# Designing a nanobody against XisI

The target is XisI, a protein from cyanobacteria (Cyanophyceae), and the sequence used here may cover just one domain of it.

Target: MDTQLKYQGIIKTVLQNHANYRATLPDGYTSQVIFDDERGHYLVLDFGWSGNKYLHATPIHLSLVVDKVWIQCDETEEGIATDLMEAGIPKEDIVLGFRYPKIRKYTGFAVAAPVPPFLDLAPSSIPIVTTIGLKLKHRLQL

Starting nanobody (VHH, 113 residues): QVQLQESGGGLVQPGGSLRLSCAASGTDLSLAITGWYRQAPGKERELVASIFFRGRTKYAESVEGRFTISRDNVKNTLYLQMNSLKPEDTAMYYCRDFQYNSWGQGTQVTVSS

The predicted pose of the binder on its target:
Amino acid sequence: MDTQLKYQGIIKTVLQNHANYRATLPDGYTSQVIFDDERGHYLVLDFGWSGNKYLHATPIHLSLVVDKVWIQCDETEEGIATDLMEAGIPKEDIVLGFRYPKIRKYTGFAVAAPVPPFLDLAPSSIPIVTTIGLKLKHRLQL
Amino acid sequence: QVQLQESGGGLVQPGGSLRLSCAASGTDLSLAITGWYRQAPGKERELVASIFFRGRTKYAESVEGRFTISRDNVKNTLYLQMNSLKPEDTAMYYCRDFQYNSWGQGTQVTVSS
């Protein structure tokens, strides 16, 4: 089983457990998962009314990039990283995405691997010096 | 198909102890958040203990220090050790698997004064 498929399964199991657990909390909000394997994004989404208060929040957001699990958002009490490690993702494959990139080396978790090249939406993936109107702009991502 | 079967309930005097068991099939409890709920007559079902991946535990304030949740991964069985039992602990006790939202049928605990 390749690492990506393995990590996808672990992420889905961990997040489904959390969403189902969160749905039982007495505040009455809906908690559901959203999984996008194609884009590598995995969410727990909380939303709805509790009394006269409306909530829409994403307490957990994980992304899977080049066999690393990025924690983009984690509002759990004891940290989602612990749950991922307990379910079988090694610490060196977890990135604390919410931490400033230059301090990640001090966390004991992984630092980012180089970001894979963005897929071009245009026919050419190589800049052509003589091509007048076709410049692709890359957003720096960490 | 997930199946959860509770056992170990019964009648006990105040201050006594009981150990509840929940045997599972169709799910791997080591890969799930699981918990014990109770429902007293006329009250809503309440979570009293939960155990997370690799054995992290949480307890309702009313049972902390008296109840201990644990799991045997070889037997695929969840336990609730209940010590220093009180009449207000009288309830039907249910185990729950949060991966599939599965429930057992319950086991009655009665603490008679």

Numbering runs sequentially along each chain, so it differs from standard antibody schemes. The site on the target has two parts. One is a helical stretch carrying Val14, Asn17, His18, Asn20, Tyr21 and Thr24. The other is an acidic patch, with Glu77 and Glu78 in a loop and Asp83 and Glu86 in a helix. The nanobody starts with CDR1 and CDR3 on the first part and CDR2 spanning both.

All structures and binding outcomes here are computed, and nothing has been measured. Each design is made from the best design so far and compared with it. Mutations are always in the binder.

## The rim of the binding face

The first design is Leu31Val in CDR1, where the leucine only grazes the target's Thr13 and Asn17. The prediction suggests poorer binding, so Leu31 stays. Valine grazes the same residues, but the binder's nearby Ile33 loses its packing against the target's His18. A side chain that branches close to the backbone may shift the loop enough to disturb that neighbor.

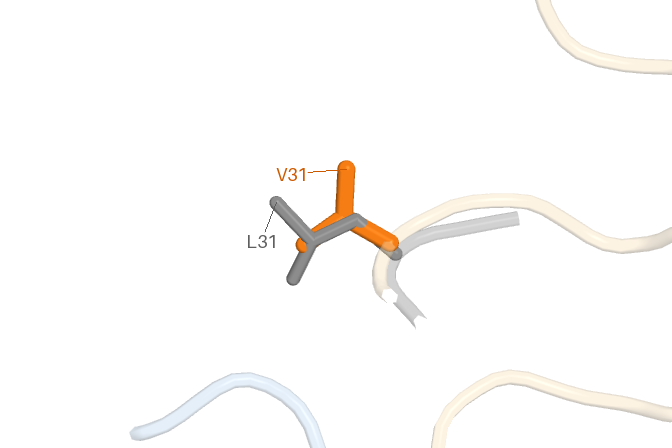
Leu31Val has no target residue close enough to draw; in the close-ups, the old side chain is gray, the new one orange and target residues blue. Only one of the repeated predictions is pictured each time, with dashes for its possible hydrogen bonds; the description keeps to bonds found in a majority of the models.

Next is Arg96Asp in CDR3, replacing an arginine that just brushes the target's Thr24. This makes the binder much worse in the model, and it is dropped. No reliable bound arrangement emerges, which so faint a contact does not explain. The arginine might support the shape of CDR3, or the charge reversal might be unwelcome near an acidic site.

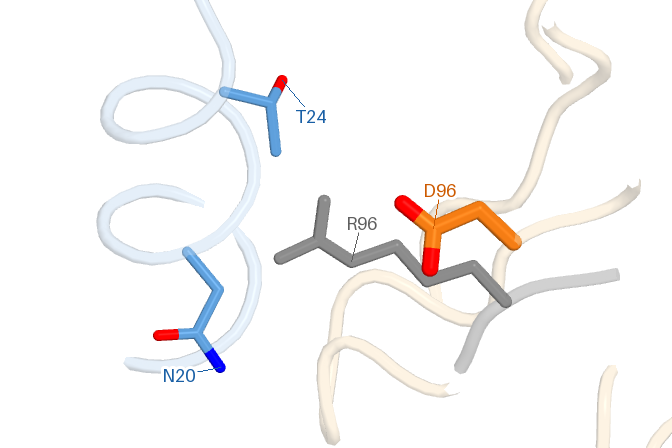
Arg96Asp is shown with the target's Asn20 and Thr24.

Ser50Glu lengthens a CDR2 residue that hardly reaches the target's Tyr21. Think of it as neutral for predicted binding, which leaves Ser50 in place. The glutamate hydrogen-bonds to Tyr21 and rests against it. The cost of pulling a charged group out of water may cancel what those contacts add.

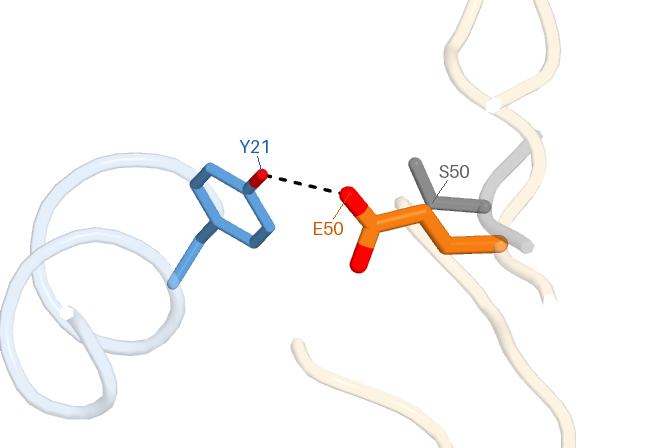
Ser50Glu is shown with the target's Tyr21.

## The CDR2 and CDR3 contact surfaces

Arg56Tyr changes a CDR2 residue that lies against the target's Glu78 and forms a salt bridge with it. With this mutation, binding is predicted to be better, and it becomes the best design so far. The tyrosine hydrogen-bonds to Glu77 and packs on both Glu77 and Glu78, while the binder's Phe52 gains contact with the target's His18 and Glu78. Exposed salt bridges are often worth little, so closer packing could plausibly outweigh the loss of this one.

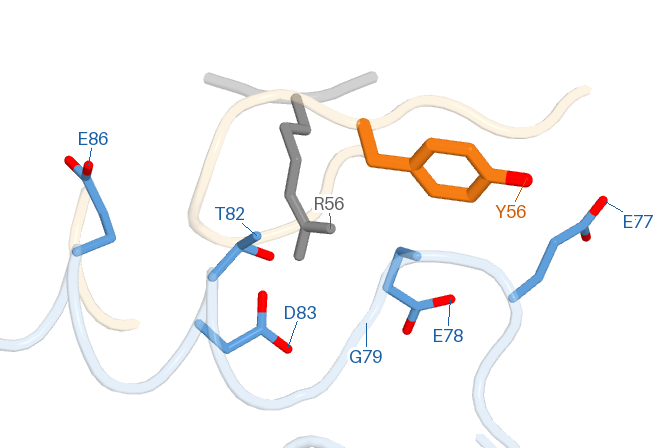
Arg56Tyr is shown with target residues including Glu77, Glu78 and Asp83.

Phe52Asn swaps the CDR2 ring that now sits among the target's His18, Tyr21 and Glu78 for a small amide. The calculation points to much poorer binding, so Phe52 is kept. The variant cannot be placed on the target with confidence. Asparagine is probably too short to fill the space between the two parts of the site.

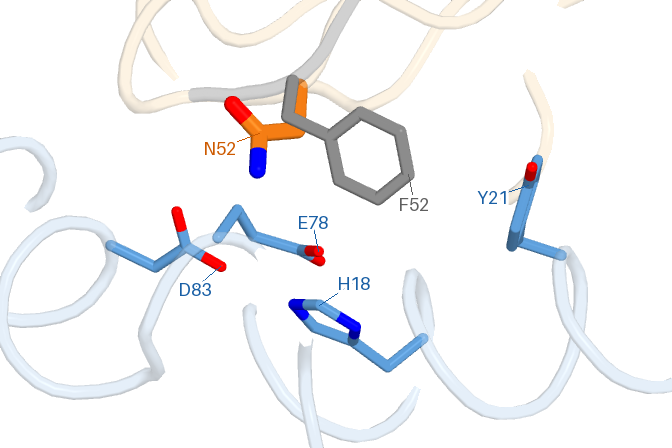
Phe52Asn is laid onto the earlier design's pose, with the target's His18, Tyr21, Glu78 and Asp83.

In CDR3, Phe98Ile replaces a residue that packs on the target's Asn20, Tyr21 and Thr24 and hydrogen-bonds to Asn20 through its backbone. The mutation leaves the binder far worse by prediction and is discarded. Again the model finds no convincing complex. Isoleucine is still hydrophobic, so the likely problem is the loss of a broad, flat ring lying along the helix.

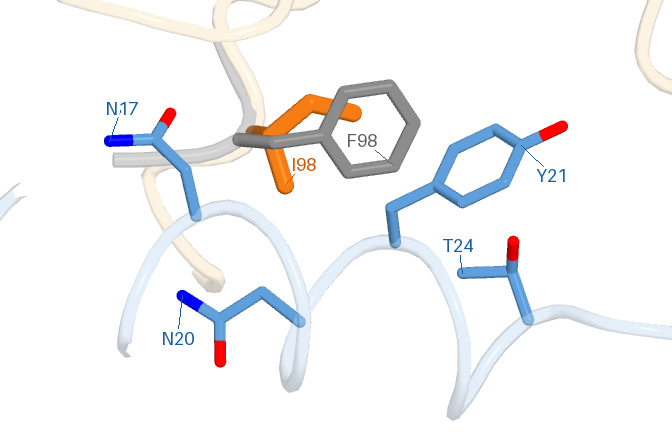
Phe98Ile is laid onto the earlier design's pose, with the target's Asn17, Asn20, Tyr21 and Thr24.

The next design combines Phe53Pro in CDR2 with Gln99Lys in CDR3. Phe53 covers the target's Val14, Asn17, Asp83 and Glu86, while Gln99 touches Asn17 and makes a backbone hydrogen bond to it. Count the pair as a large downgrade in predicted binding, with neither carried forward. There is no trustworthy pose to inspect. Proline removes a large contact surface and lysine adds a charge, but this design cannot separate their effects.

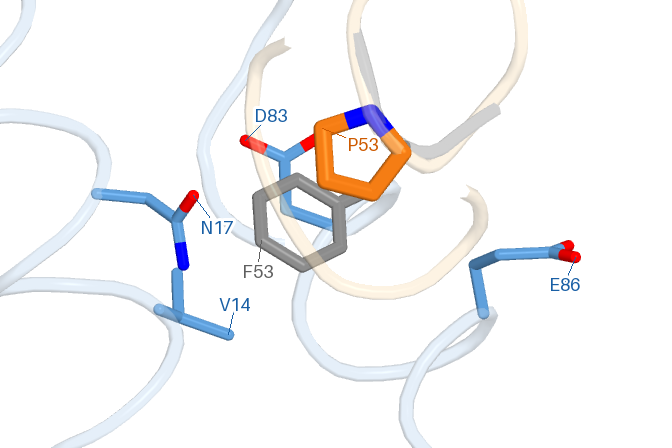
Phe53Pro is laid onto the earlier design's pose, with the target's Val14, Asn17, Asp83 and Glu86.

## Around the target's Asp83 and Tyr21

Arg54Ser shortens a CDR2 residue that, in the best design so far, leans on the target's Thr82. If this mutation is made, binding is expected to improve, and Ser54 joins Tyr56 in the best design so far. Serine keeps the Thr82 contact and hydrogen-bonds to Asp83 through both its side chain and its backbone. The binder's Phe53 adds its own backbone bond to Asp83 and reaches Thr13 and Ala87, although Gln99 no longer packs on Asn17. A compact polar residue seems to let the loop settle close to the carboxylate, which apparently matters more here than a positive charge.

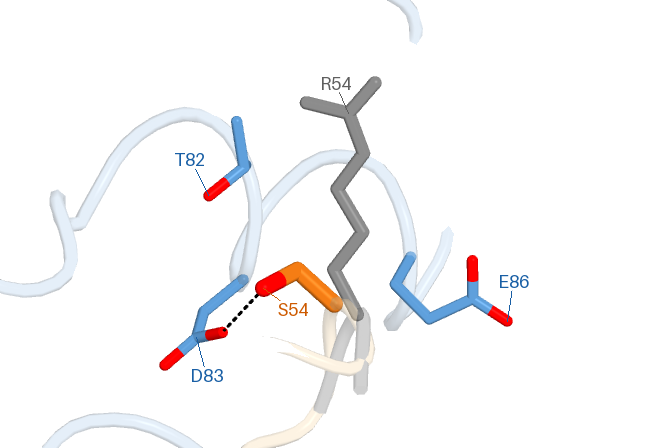
Arg54Ser is shown with the target's Thr82, Asp83 and Glu86.

Phe98Leu returns to the CDR3 ring that lies on the target's Asn20, Tyr21 and Thr24. The model suggests far poorer binding, and Phe98 remains. Leucine keeps the backbone bond to Asn20 and the packing on Asn20 and Tyr21, but falls short of Thr24. Elsewhere, the binder's Leu31 loses Ala87, and Phe53 loses Thr13 and its backbone bond to Asp83. Taken with the isoleucine result, this suggests that the ring helps seat the whole nanobody.

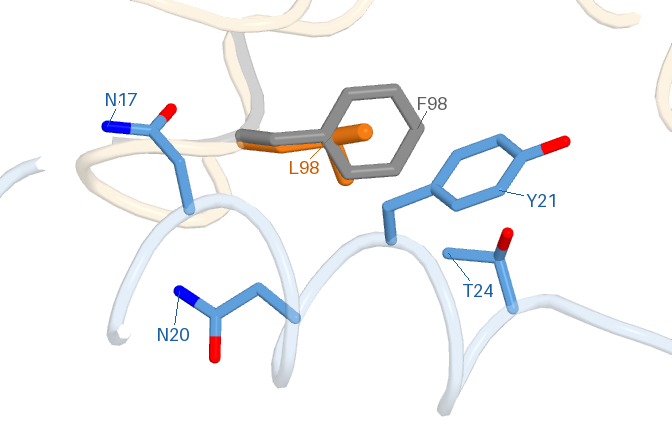
Phe98Leu is shown with the target's Asn17, Asn20, Tyr21 and Thr24.

Ser50Gln puts an amide in place of the serine that sits just within reach of the target's Tyr21. It makes the binder much worse in the prediction, so the serine stays. No dependable pose is found. Similarly sized glutamate was tolerated in the starting design, so bulk alone is a poor explanation. CDR2 has changed since then, but the contacts do not reveal the cause.

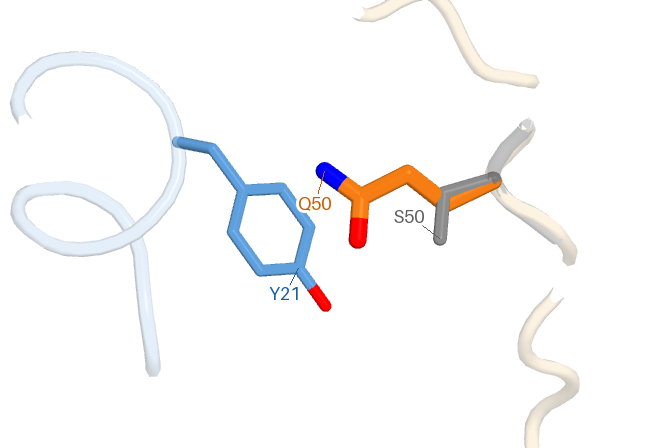
Ser50Gln is laid onto the earlier design's pose, with the target's Tyr21.

Phe52Arg brings a positive charge to the position that packs on the target's His18, Tyr21 and Glu78. Treat it as an even trade in predicted binding, so the best design so far keeps Phe52. Arginine packs on His18 and Asp83, forms a salt bridge with Asp83, and hydrogen-bonds to Thr82 and the backbone of Glu77 and Gly79. However, the Tyr21 contact goes, as do the bond from the binder's Phe53 backbone to Asp83 and the salt bridge from its Lys58 to Glu78. Unlike asparagine, arginine seems large enough to occupy this space, with its new polar contacts roughly repaying those it displaces.

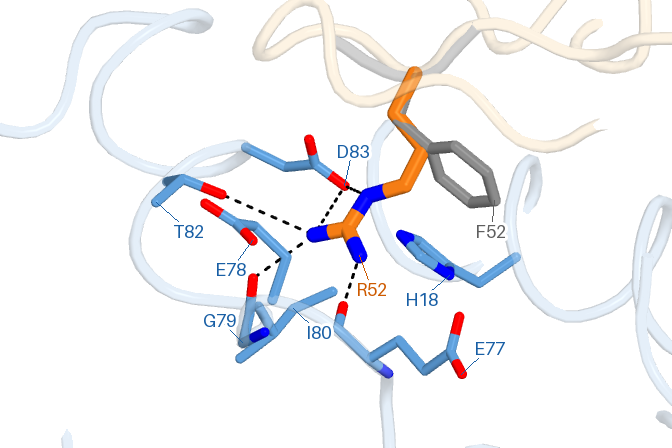
Phe52Arg is shown with target residues including His18, Glu77, Gly79, Thr82 and Asp83.

Now Phe53Pro is tried alone. At this stage the phenylalanine touches the target's Thr13, Val14, Asn17, Asp83, Glu86 and Ala87, and its backbone bonds to Asp83. With proline here, binding is predicted to be far poorer, and the mutation is set aside. Proline contacts only Asp83 and has no backbone NH to donate. The binder's Ser54 loses a hydrogen bond to Asp83, and Gln99 loses one to Asn17 while picking up contact with Thr13. Proline probably spoils both the packing and the loop geometry, and it may have been enough to account for the earlier double mutant.

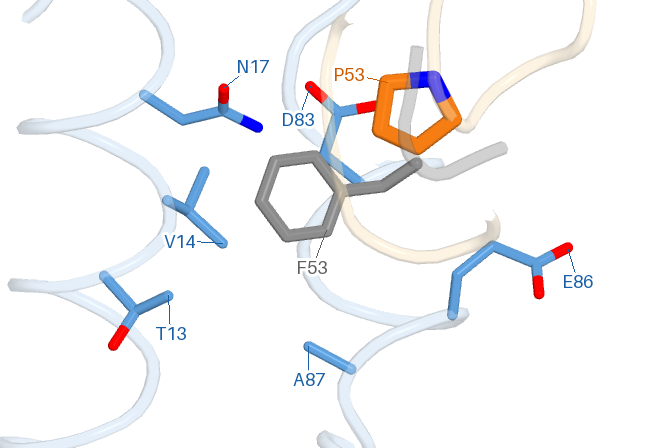
Phe53Pro is shown with target residues including Val14, Asn17, Asp83 and Glu86.

## CDR2 along the acidic patch

The next design pairs Phe53Ile with Tyr56Arg, which restores the original residue at 56. Beforehand, Phe53 spreads from the target's Thr13 and Val14 across to Glu86 and Ala87, and Tyr56 rests on Glu78. The computed result suggests better binding, so both mutations enter the best design so far.

Ile53 has a smaller footprint, on Val14, Asp83 and Glu86, without the backbone bond to Asp83. Arg56 packs on Glu78 without a salt bridge. Elsewhere in the binder, Leu31 gains a backbone hydrogen bond to Asn17, Gln99 packs on Asn17 again, and Ser54 packs on Asp83. The pair may let the neighboring loops fit more closely, but neither mutation can be credited alone. Since tyrosine was favored at 56 earlier, the preference there may depend on its neighbors.

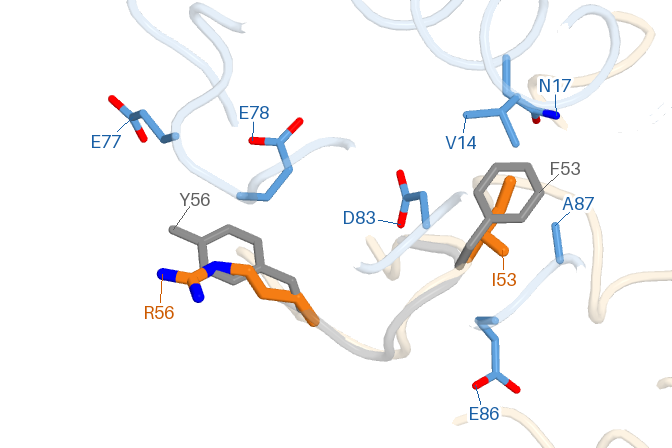
Phe53Ile and Tyr56Arg are shown with target residues including Val14, Glu78, Asp83 and Glu86.

Phe52Leu puts an aliphatic side chain in place of the ring touching the target's His18, Tyr21 and Glu78. This makes the binder worse in the model, and Phe52 is retained. Leucine holds only the Glu78 contact. The binder's Ser50 now packs on and hydrogen-bonds to Tyr21, and Ile53 reaches Asn17, evidently without making up the loss. Phenylalanine and arginine both reach His18, suggesting that this position needs a large side chain with a flat end.

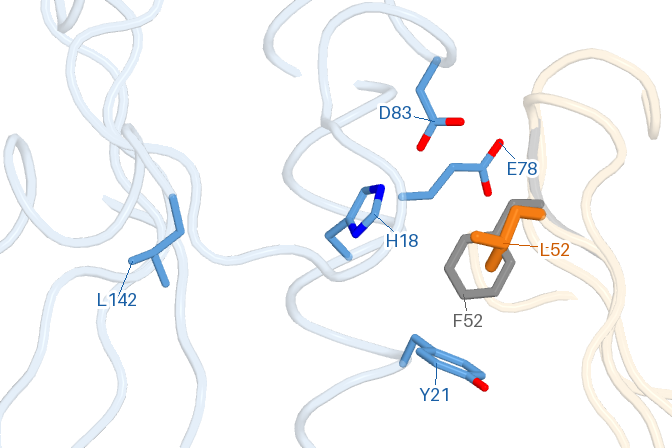
Phe52Leu is shown with target residues including His18, Tyr21, Glu78 and Asp83.

Ile53Phe comes together with Lys58Asn, also in CDR2. Ile53 sits on the target's Val14, Asp83 and Glu86, while Lys58 forms salt bridges with Glu77 and Glu78 and packs on the latter. Think of the pair as a predicted downgrade, so neither is kept. Phe53 recovers its wide footprint and the binder's Ser50 engages Tyr21, but Asn58 only skims Tyr21 and Glu78. The Leu31, Ser54 and Gln99 contacts gained with Ile53 and Arg56 also disappear. The lost salt bridges, the bulkier ring or both could be responsible.

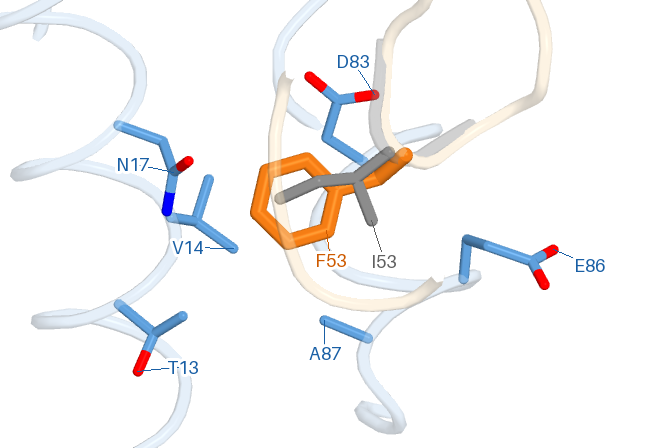
Ile53Phe is shown with target residues including Thr13, Val14, Asn17, Asp83 and Glu86.

Ser54Asn slightly enlarges the residue that packs on the target's Thr82 and Asp83 and hydrogen-bonds to Asp83. If it is made, predicted binding is comparable, and Ser54 stays. Asparagine preserves those contacts and adds hydrogen bonds to Thr82 and the backbone of Glu78 and Gly79. The extra bonds may simply replace bonds to water, with either small polar residue supplying the grip on Asp83.

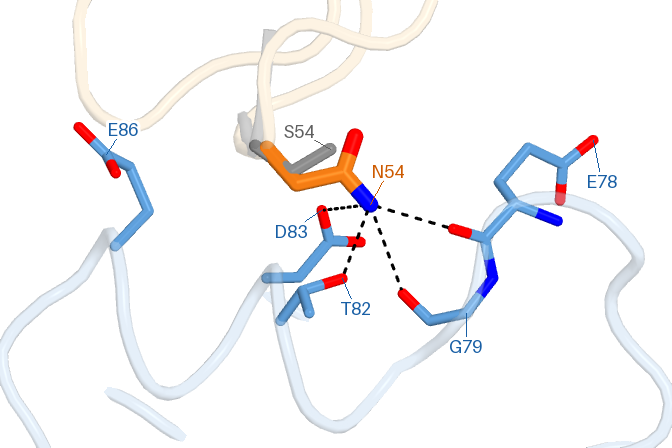
Ser54Asn is shown with target residues including Glu78, Gly79, Thr82 and Asp83.

## The whole interface

The best design overall is the one produced by Phe53Ile with Tyr56Arg. Because position 56 has returned to arginine, it differs from the start only by Phe53Ile and Arg54Ser. It is predicted to bind far better than the starting nanobody, and its interface is modelled with confidence.

Final nanobody: QVQLQESGGGLVQPGGSLRLSCAASGTDLSLAITGWYRQAPGKERELVASIFISGRTKYAESVEGRFTISRDNVKNTLYLQMNSLKPEDTAMYYCRDFQYNSWGQGTQVTVSS

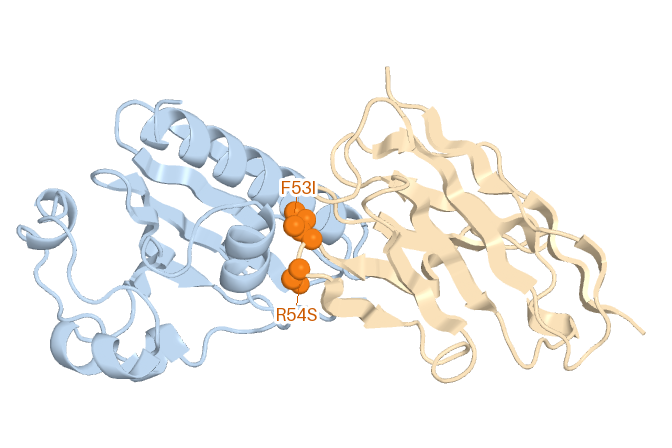
The final complex shows the target in pale blue and the binder in pale orange, with the side chains that differ from the start as orange spheres.

## What XisI wants from a binder

Along the target's Asn17 to Thr24 stretch, the predictions favor an aromatic ring at binder position 98, lying on Asn20 and Tyr21. The binder's Ile33 packs on Asn17, His18 and Tyr21, and the backbones of Leu31, Ile33, Phe98 and Gln99 hydrogen-bond to Asn17 or Asn20. Between the two parts of the site, binder position 52 is best left large, with phenylalanine and arginine faring about equally.

At the acidic patch, the predictions favor a small polar residue, serine or asparagine, at binder position 54 to hold the target's Asp83. Next to it, position 53 suits a hydrophobic residue against Val14 and Glu86, with isoleucine in the best combination. Lys58 pairs with the target's Glu77 and Glu78, though its contribution was never isolated, and position 56 can take arginine or tyrosine depending on context.

The binder changes to avoid, on these predictions, are proline at 53, leucine or isoleucine at 98, and asparagine or leucine at 52. Light contact does not make a position free to change either, since Leu31Val, Ser50Gln and Arg96Asp all lower predicted binding.